# Mutating a minibinder against the molybdopterin synthase sulfur carrier subunit

The starting design was a helical minibinder of 92 residues, set against the molybdopterin synthase sulfur carrier subunit from Agaricomycotina. All structures and binding effects described here were computed, and none was measured in a laboratory.

Target sequence: MKPITVLYFASIRTHLGIEQESFPAPSTLSKVKAEIVSRHPDDKTKSILEGCMWSVGDEMADEDEDGDKEIKGGVVVAVIPPVSGG

Starting binder sequence: MKKKKEVKKVRSLAARALKTLKRNRGVSKKEFKKFIKEGKKLAKRISKSLRSKKVKDRIKLFIKRAADPSLDPEERLIAQLSIFYLLRKAKR

Computed backbone of the complex, before any changes:
Amino acid sequence: MKPITVLYFASIRTHLGIEQESFPAPSTLSKVKAEIVSRHPDDKTKSILEGCMWSVGDEMADEDEDGDKEIKGGVVVAVIPPVSGG
Amino acid sequence: MKKKKEVKKVRSLAARALKTLKRNRGVSKKEFKKFIKEGKKLAKRISKSLRSKKVKDRIKLFIKRAADPSLDPEERLIAQLSIFYLLRKAKR
Repeated sequence: MKPITVLYFASIRTHLGIEQESFPAPSTLSKVKAEIVSRHPDDKTKSILEGCMWSVGDEMADEDEDGDKEIKGGVVVAVIPPVSGG
Repeated sequence: MKKKKEVKKVRSLAARALKTLKRNRGVSKKEFKKFIKEGKKLAKRISKSLRSKKVKDRIKLFIKRAADPSLDPEERLIAQLSIFYLLRKAKR
């Protein structure tokens, strides 16, 4: 089964030192976020993730609205922290 | 402007910004400037109809950052995505 690929941008990419990471499929945005925190349990990762935007596939996603929707294998999820004012 | 047309245009511009960001590829300087200008015009039009001053002020800040040539292209694209994200949430 194809994994879910998470792409890291901006401060989360810099902080983690990696550009992407693979996660088990199927999943949800909420589970992907929780697994990122599990793999990278430091307080800075948690802080960055609380203020970031997400995309699932080719669409921007909202954790509140889309957190429980299924994400199939082979789908790309992006973690996009705001640059400022966020 | 009609609610459905505004939502479609915001989604289209957001998808373009997201695609550009994920490719991590240069676009011509002219194409990038045009894209930023299109987003700025739409954001200004829609933000006039918003009631929240806090949201309007945040949109103005991100417009300034998206237009700032001293910022890295990735940072400018993320600022532009932040505008579209806020516009999408405010329309709900």

The binder met the target mainly through its first and fourth helices. On helix 1, Leu18 lay across the target's Ser55 and Asp58 to Met60, while Leu21 rested against Phe9 and Ile80. On helix 4, Ile78 covered the target's Ile80, Pro82 and Val83, and Leu81 and Tyr85 met Met53. Salt bridges joined the binder's Arg11, Glu74 and Arg92 to the target's Glu59, Arg13 and Glu65, respectively. Each candidate was made from the current lead, initially this design, and compared with it.

1. Leu18Ala shortened the helix 1 residue that spanned the target's Ser55, Asp58, Glu59 and Met60. The candidate scored below the starting design and was dropped. The binder could no longer be placed with confidence, probably because a lone methyl group left too much of this patch uncovered.

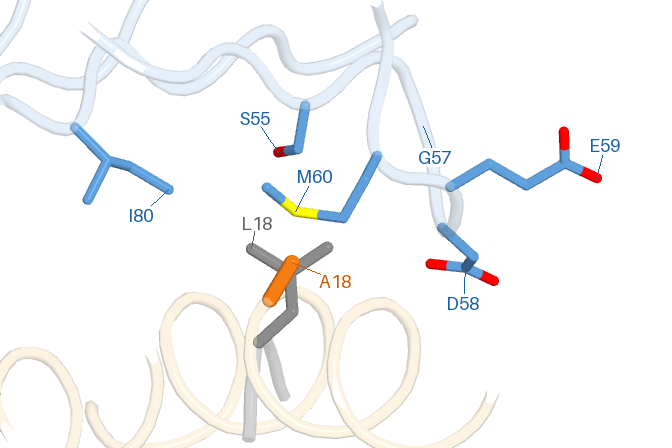
Leu18Ala near the target's Ser55 and Gly57 to Met60, with the old side chain gray, the new one orange and target residues blue. Only one of the repeated predictions is pictured each time, with dashes for its possible hydrogen bonds; only those that persist from model to model count as bonds in the text.

2. Lys22Leu replaced a helix 1 lysine that touched the target's Leu7 and hydrogen-bonded to the backbone of Gly57. The mutation was predicted to be neutral, and the lead stayed as it was. Leucine turned to the target's Phe9, while the binder's Arg11 lost its salt bridge with Glu59. New hydrophobic contact may have roughly offset the lost polar interactions.

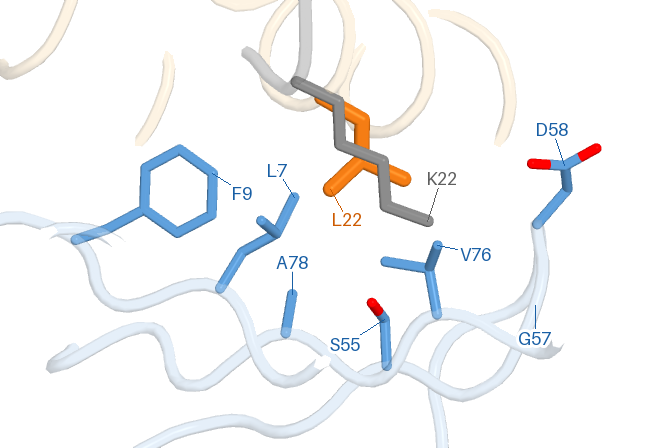
Lys22Leu among the target's Leu7, Phe9, Gly57 and Asp58.

3. Glu75Thr changed a helix 4 residue that leaned against the target's Val83. The modelled interface improved, making this the current lead. Threonine kept the same contact, so no new partner explains the gain. A small, uncharged side chain with a methyl group may simply be a better neighbour for valine than a carboxylate is.

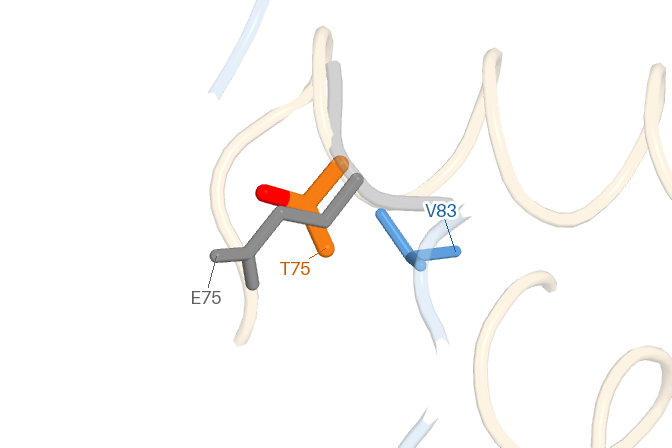
Glu75Thr beside the target's Val83.

4. Ile78Val and Tyr85Ile were introduced together on helix 4, where Ile78 touched the target's Ile80 and Val83, and Tyr85 lay against Met53 and Met60. The pair came out far behind in the prediction and was discarded. No reliable binding pose emerged. Both mutations removed bulk from hydrophobic contacts, a plausible cause, but their effects cannot be separated.

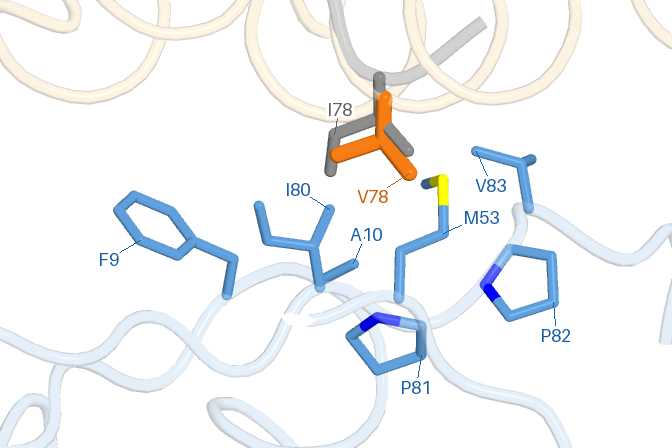
Ile78Val with the target's Phe9, Met53 and Ile80 to Val83.

5. Phe62Met and Leu81Trp came next. Phe62, on helix 3, only grazed the target's Val83 and Ser84, whereas Leu81, on helix 4, contacted Met53 and Ile80. This candidate scored below the current lead and was not kept. Methionine settled against Val83, and tryptophan extended its reach to Ser55 and Met60. The binder's Leu61, Tyr85 and Arg88 also gained contacts, but its Leu18 lost the target's Glu59 and Met60. The large indole may have crowded Leu18, although neither mutation was tested alone.

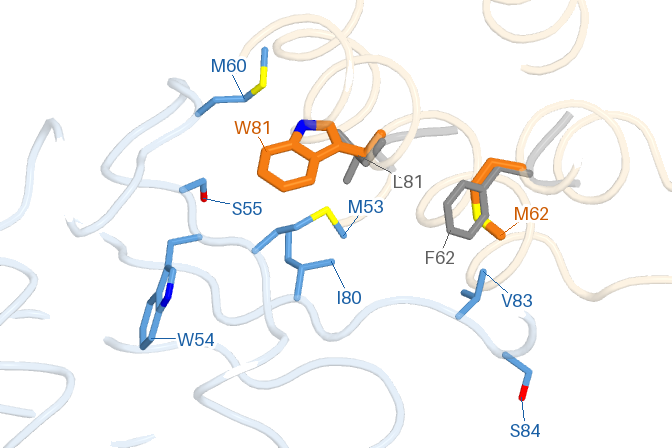
Leu81Trp and Phe62Met with the target's Met53, Ser55, Met60, Ile80 and Val83.

6. Phe62Trp, by itself, enlarged the ring that brushed the target's Val83 and Ser84. The modelled interface deteriorated, so phenylalanine stayed. Tryptophan made only faint contact with Val83. Its extra bulk apparently bought no useful packing, though the contacts do not explain why it did worse.

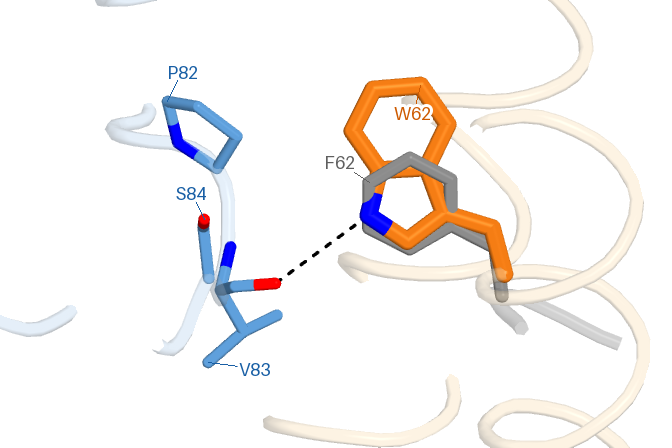
Phe62Trp near the target's Pro82, Val83 and Ser84.

7. Glu74Tyr put an aromatic ring in place of the helix 4 carboxylate that paired with the target's Arg13. It was predicted to be strongly deleterious and was rejected. The complex lost any dependable pose. Tyrosine cannot form a salt bridge, which suggests that this charge pair helped hold the binder in position.

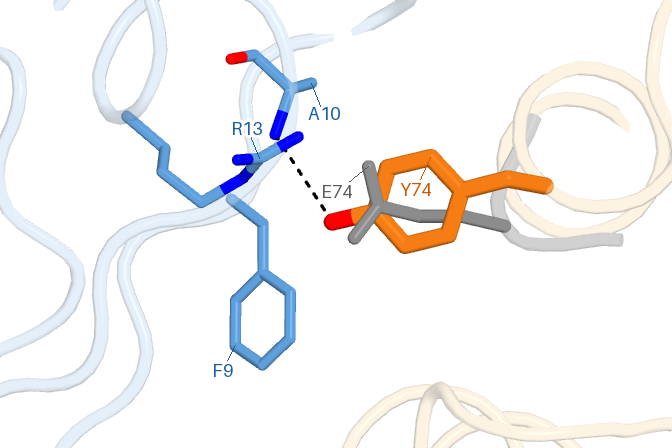
Glu74Tyr beside the target's Phe9, Ala10 and Arg13.

8. Leu21Phe and Arg65Tyr were combined. Leu21, on helix 1, sat against the target's Phe9 and Ile80, while Arg65, on helix 3, skimmed Val83 and Gly85. The candidate scored far below the current lead and went no further. Its placement on the target was uncertain. Leu21 had the closer contacts, making a poor fit there a reasonable suspicion, but this pair alone could not establish that.

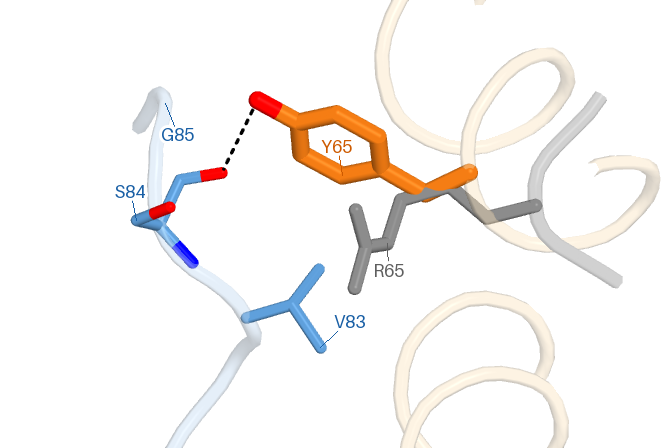
Arg65Tyr near the target's Val83, Ser84 and Gly85.

9. Leu18Val tried a shorter, branched side chain where the lead's leucine touched the target's Ser55, Glu59 and Met60. It came out behind in the prediction, and leucine was retained. Valine contacted Ser55, Asp58 and Met60 but missed Glu59. Together with the alanine result, this suggested that the site needed more hydrophobic volume than either smaller residue offered.

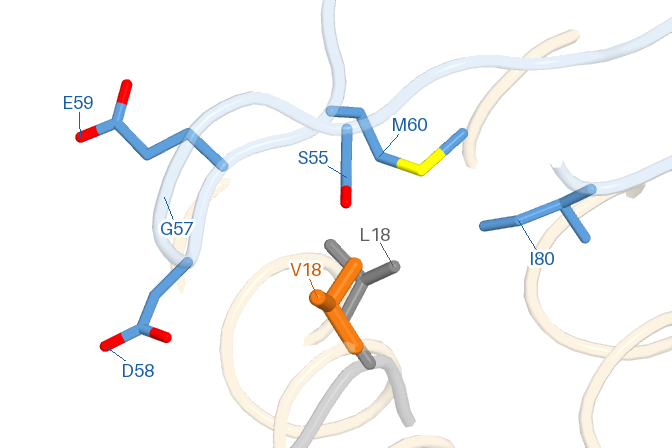
Leu18Val against the target's Ser55 and Gly57 to Met60.

10. Leu21Tyr altered the binder's contact with the target's Phe9 and Ile80, with no accompanying mutation. The modelled interface deteriorated sharply, and the lead was unchanged. No convincing pose was found. A rigid ring tipped with a hydroxyl was probably a poor match for the hydrophobic space that leucine occupied.

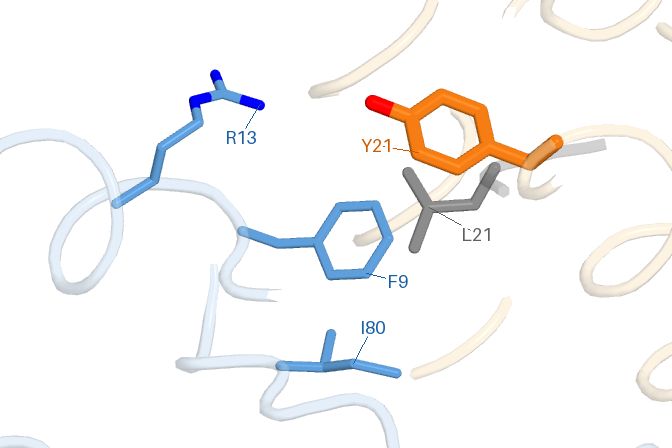
Leu21Tyr with the target's Phe9, Arg13 and Ile80.

11. Leu18Lys was paired with Arg25Ser. Leu18 covered the target's Ser55, Glu59 and Met60, and Arg25, in a binder loop, had no lasting contact with the target. The combination was predicted to be highly deleterious and was set aside. The binder's position became unreliable. Despite the acidic residues nearby, lysine may have been ill suited to a packing role, though Arg25Ser could also have contributed.

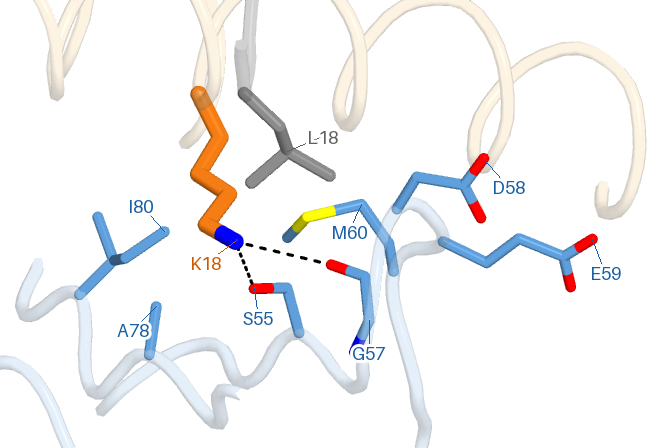
Leu18Lys among the target's Ser55, Asp58, Glu59, Met60 and Ile80.

12. Leu18Ile kept the size of the side chain over the target's Ser55, Glu59 and Met60 but moved its branch toward the backbone. This candidate came out ahead in the prediction and became the current lead, carrying Thr75 with it. Isoleucine held those contacts and added Asp58. On helix 4, Tyr85 gained a hydrogen bond to the backbone of the target's Trp54. The binder's Arg88 reached Met60 and took over from its Lys89 as the salt-bridge partner of Asp62. Isoleucine's shape seems to have let both helices seat better.

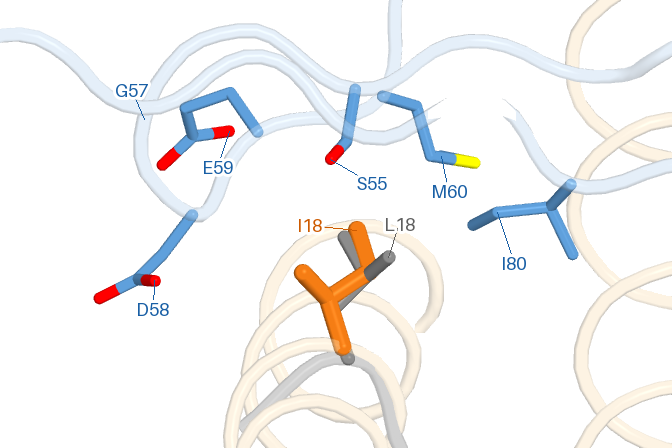
Leu18Ile against the target's Ser55 and Gly57 to Met60.

13. Glu74Asp preserved the negative charge that bridged to the target's Arg13 but shortened the side chain by a methylene group. It scored below the current lead, so glutamate remained. Aspartate made no persistent contact with the target. Charge alone was evidently insufficient, and the carboxylate probably needed glutamate's length to reach the arginine.

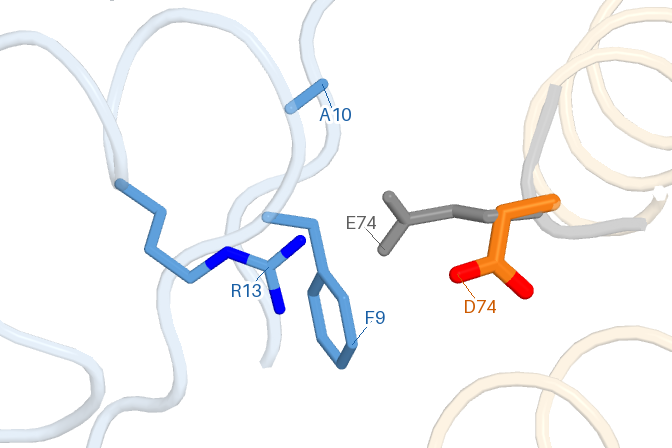
Glu74Asp beside the target's Phe9, Ala10 and Arg13.

14. Ala15Ser and Phe62Tyr each added a hydroxyl at a lightly engaged position: Ala15, on helix 1, just reached the target's Asp58, and Phe62 grazed Val83. The modelled interface improved, and both mutations joined Ile18 and Thr75 in the current lead. Serine hydrogen-bonded to the backbone of Asp58, tyrosine brushed Pro82, and the binder's Arg65 lost a hydrogen bond to the backbone of Ser84. The serine bond is an appealing explanation, but neither mutation was isolated, so the credit belongs to the pair.

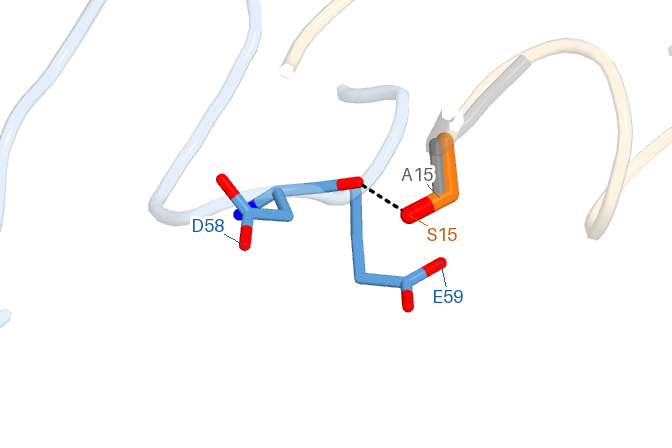
Ala15Ser next to the target's Asp58 and Glu59.

15. Arg16Glu reversed the charge of a helix 1 residue that had no regular partner on the target. The candidate fell far behind in the prediction and was abandoned. Glutamate found no partner either, while the binder's Leu81 shifted from the target's Ile80 to Met53. These contacts hardly explain so large a loss. Longer-range repulsion from the target's acidic surface, or a disturbance within the binder, might have been responsible.

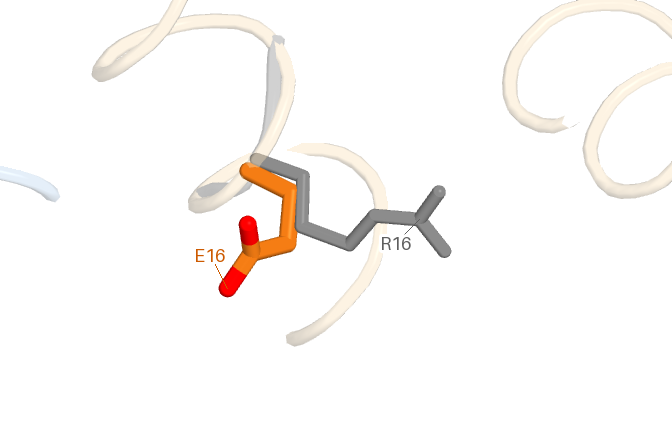
Arg16Glu, with no target residue close enough to be drawn.

16. Ile18Leu restored the original residue where isoleucine spanned the target's Ser55, Asp58, Glu59 and Met60. The reversal was predicted to be strongly deleterious, and isoleucine was kept. Leucine lost Asp58, the binder's Tyr85 lost its hydrogen bond to Trp54, and its Arg88 left Met60. These same contacts had appeared with isoleucine, supporting the inference that side-chain shape here influenced how helix 4 sat.

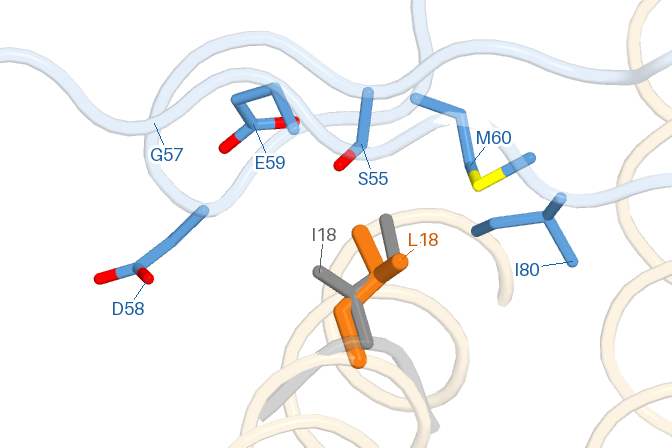
Ile18Leu against the target's Ser55 and Gly57 to Met60.

17. Leu21Phe, now on its own, replaced the leucine resting against the target's Phe9 and Ile80. It scored far below the current lead and was not adopted. Once again the binder could not be confidently positioned. Since phenylalanine lacks tyrosine's hydroxyl yet fared similarly, the ring's bulk or flat shape was the likelier problem. This mutation might also have been enough to account for candidate 8.

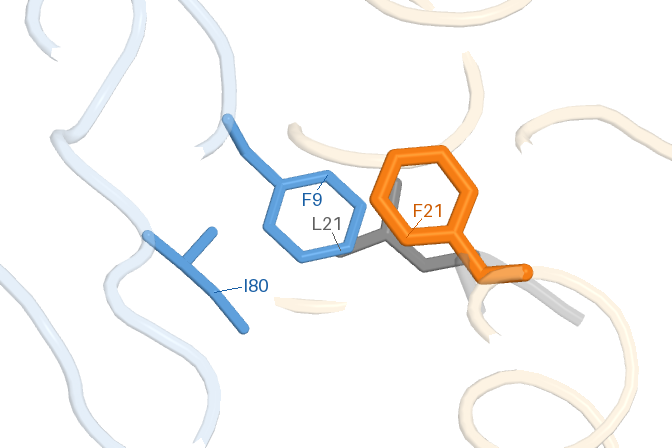
Leu21Phe beside the target's Phe9 and Ile80.

The best design overall was candidate 14, which carried Ala15Ser, Leu18Ile, Phe62Tyr and Glu75Thr. It came out far ahead of the starting design in the prediction, with a confidently modelled interface.

Final binder sequence: MKKKKEVKKVRSLASRAIKTLKRNRGVSKKEFKKFIKEGKKLAKRISKSLRSKKVKDRIKLYIKRAADPSLDPETRLIAQLSIFYLLRKAKR

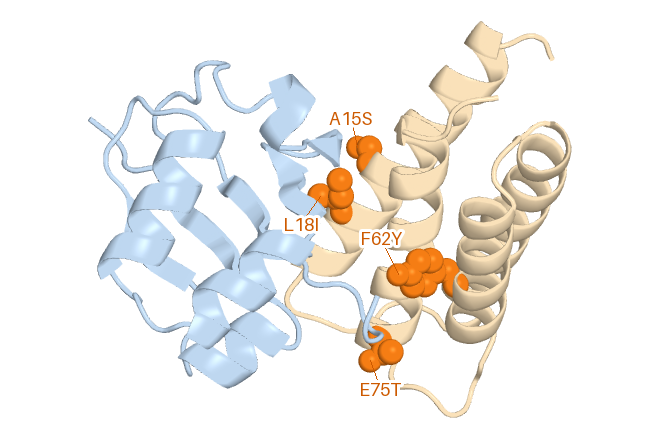
The whole final complex, with the target pale blue, the binder pale orange and side chains that differ from the start shown as orange spheres.

For this target, the predictions favored closely fitted aliphatic side chains at the centre of the interface. Binder position 18 did best with isoleucine over the target's Ser55 and Asp58 to Met60, and position 21 with leucine against Phe9 and Ile80. Helix 4 extended this packing through Ile78, Leu81 and Tyr85, which together covered the target's Met53, Trp54, Met60, Ile80 and Val83, although these positions were only mutated in pairs.

Around that centre, the predictions favored glutamate at position 74 to reach the target's Arg13, threonine at 75 beside Val83, and Ser15 together with Tyr62. The binder's Arg11, Lys22 and Arg88 met the target's acidic residues in the final model, though leucine had been tolerated at 22. The changes to avoid, on this computed evidence, were smaller side chains or leucine at 18, aromatic rings at 21, a shorter or uncharged residue at 74, tryptophan at 62 and glutamate at 16.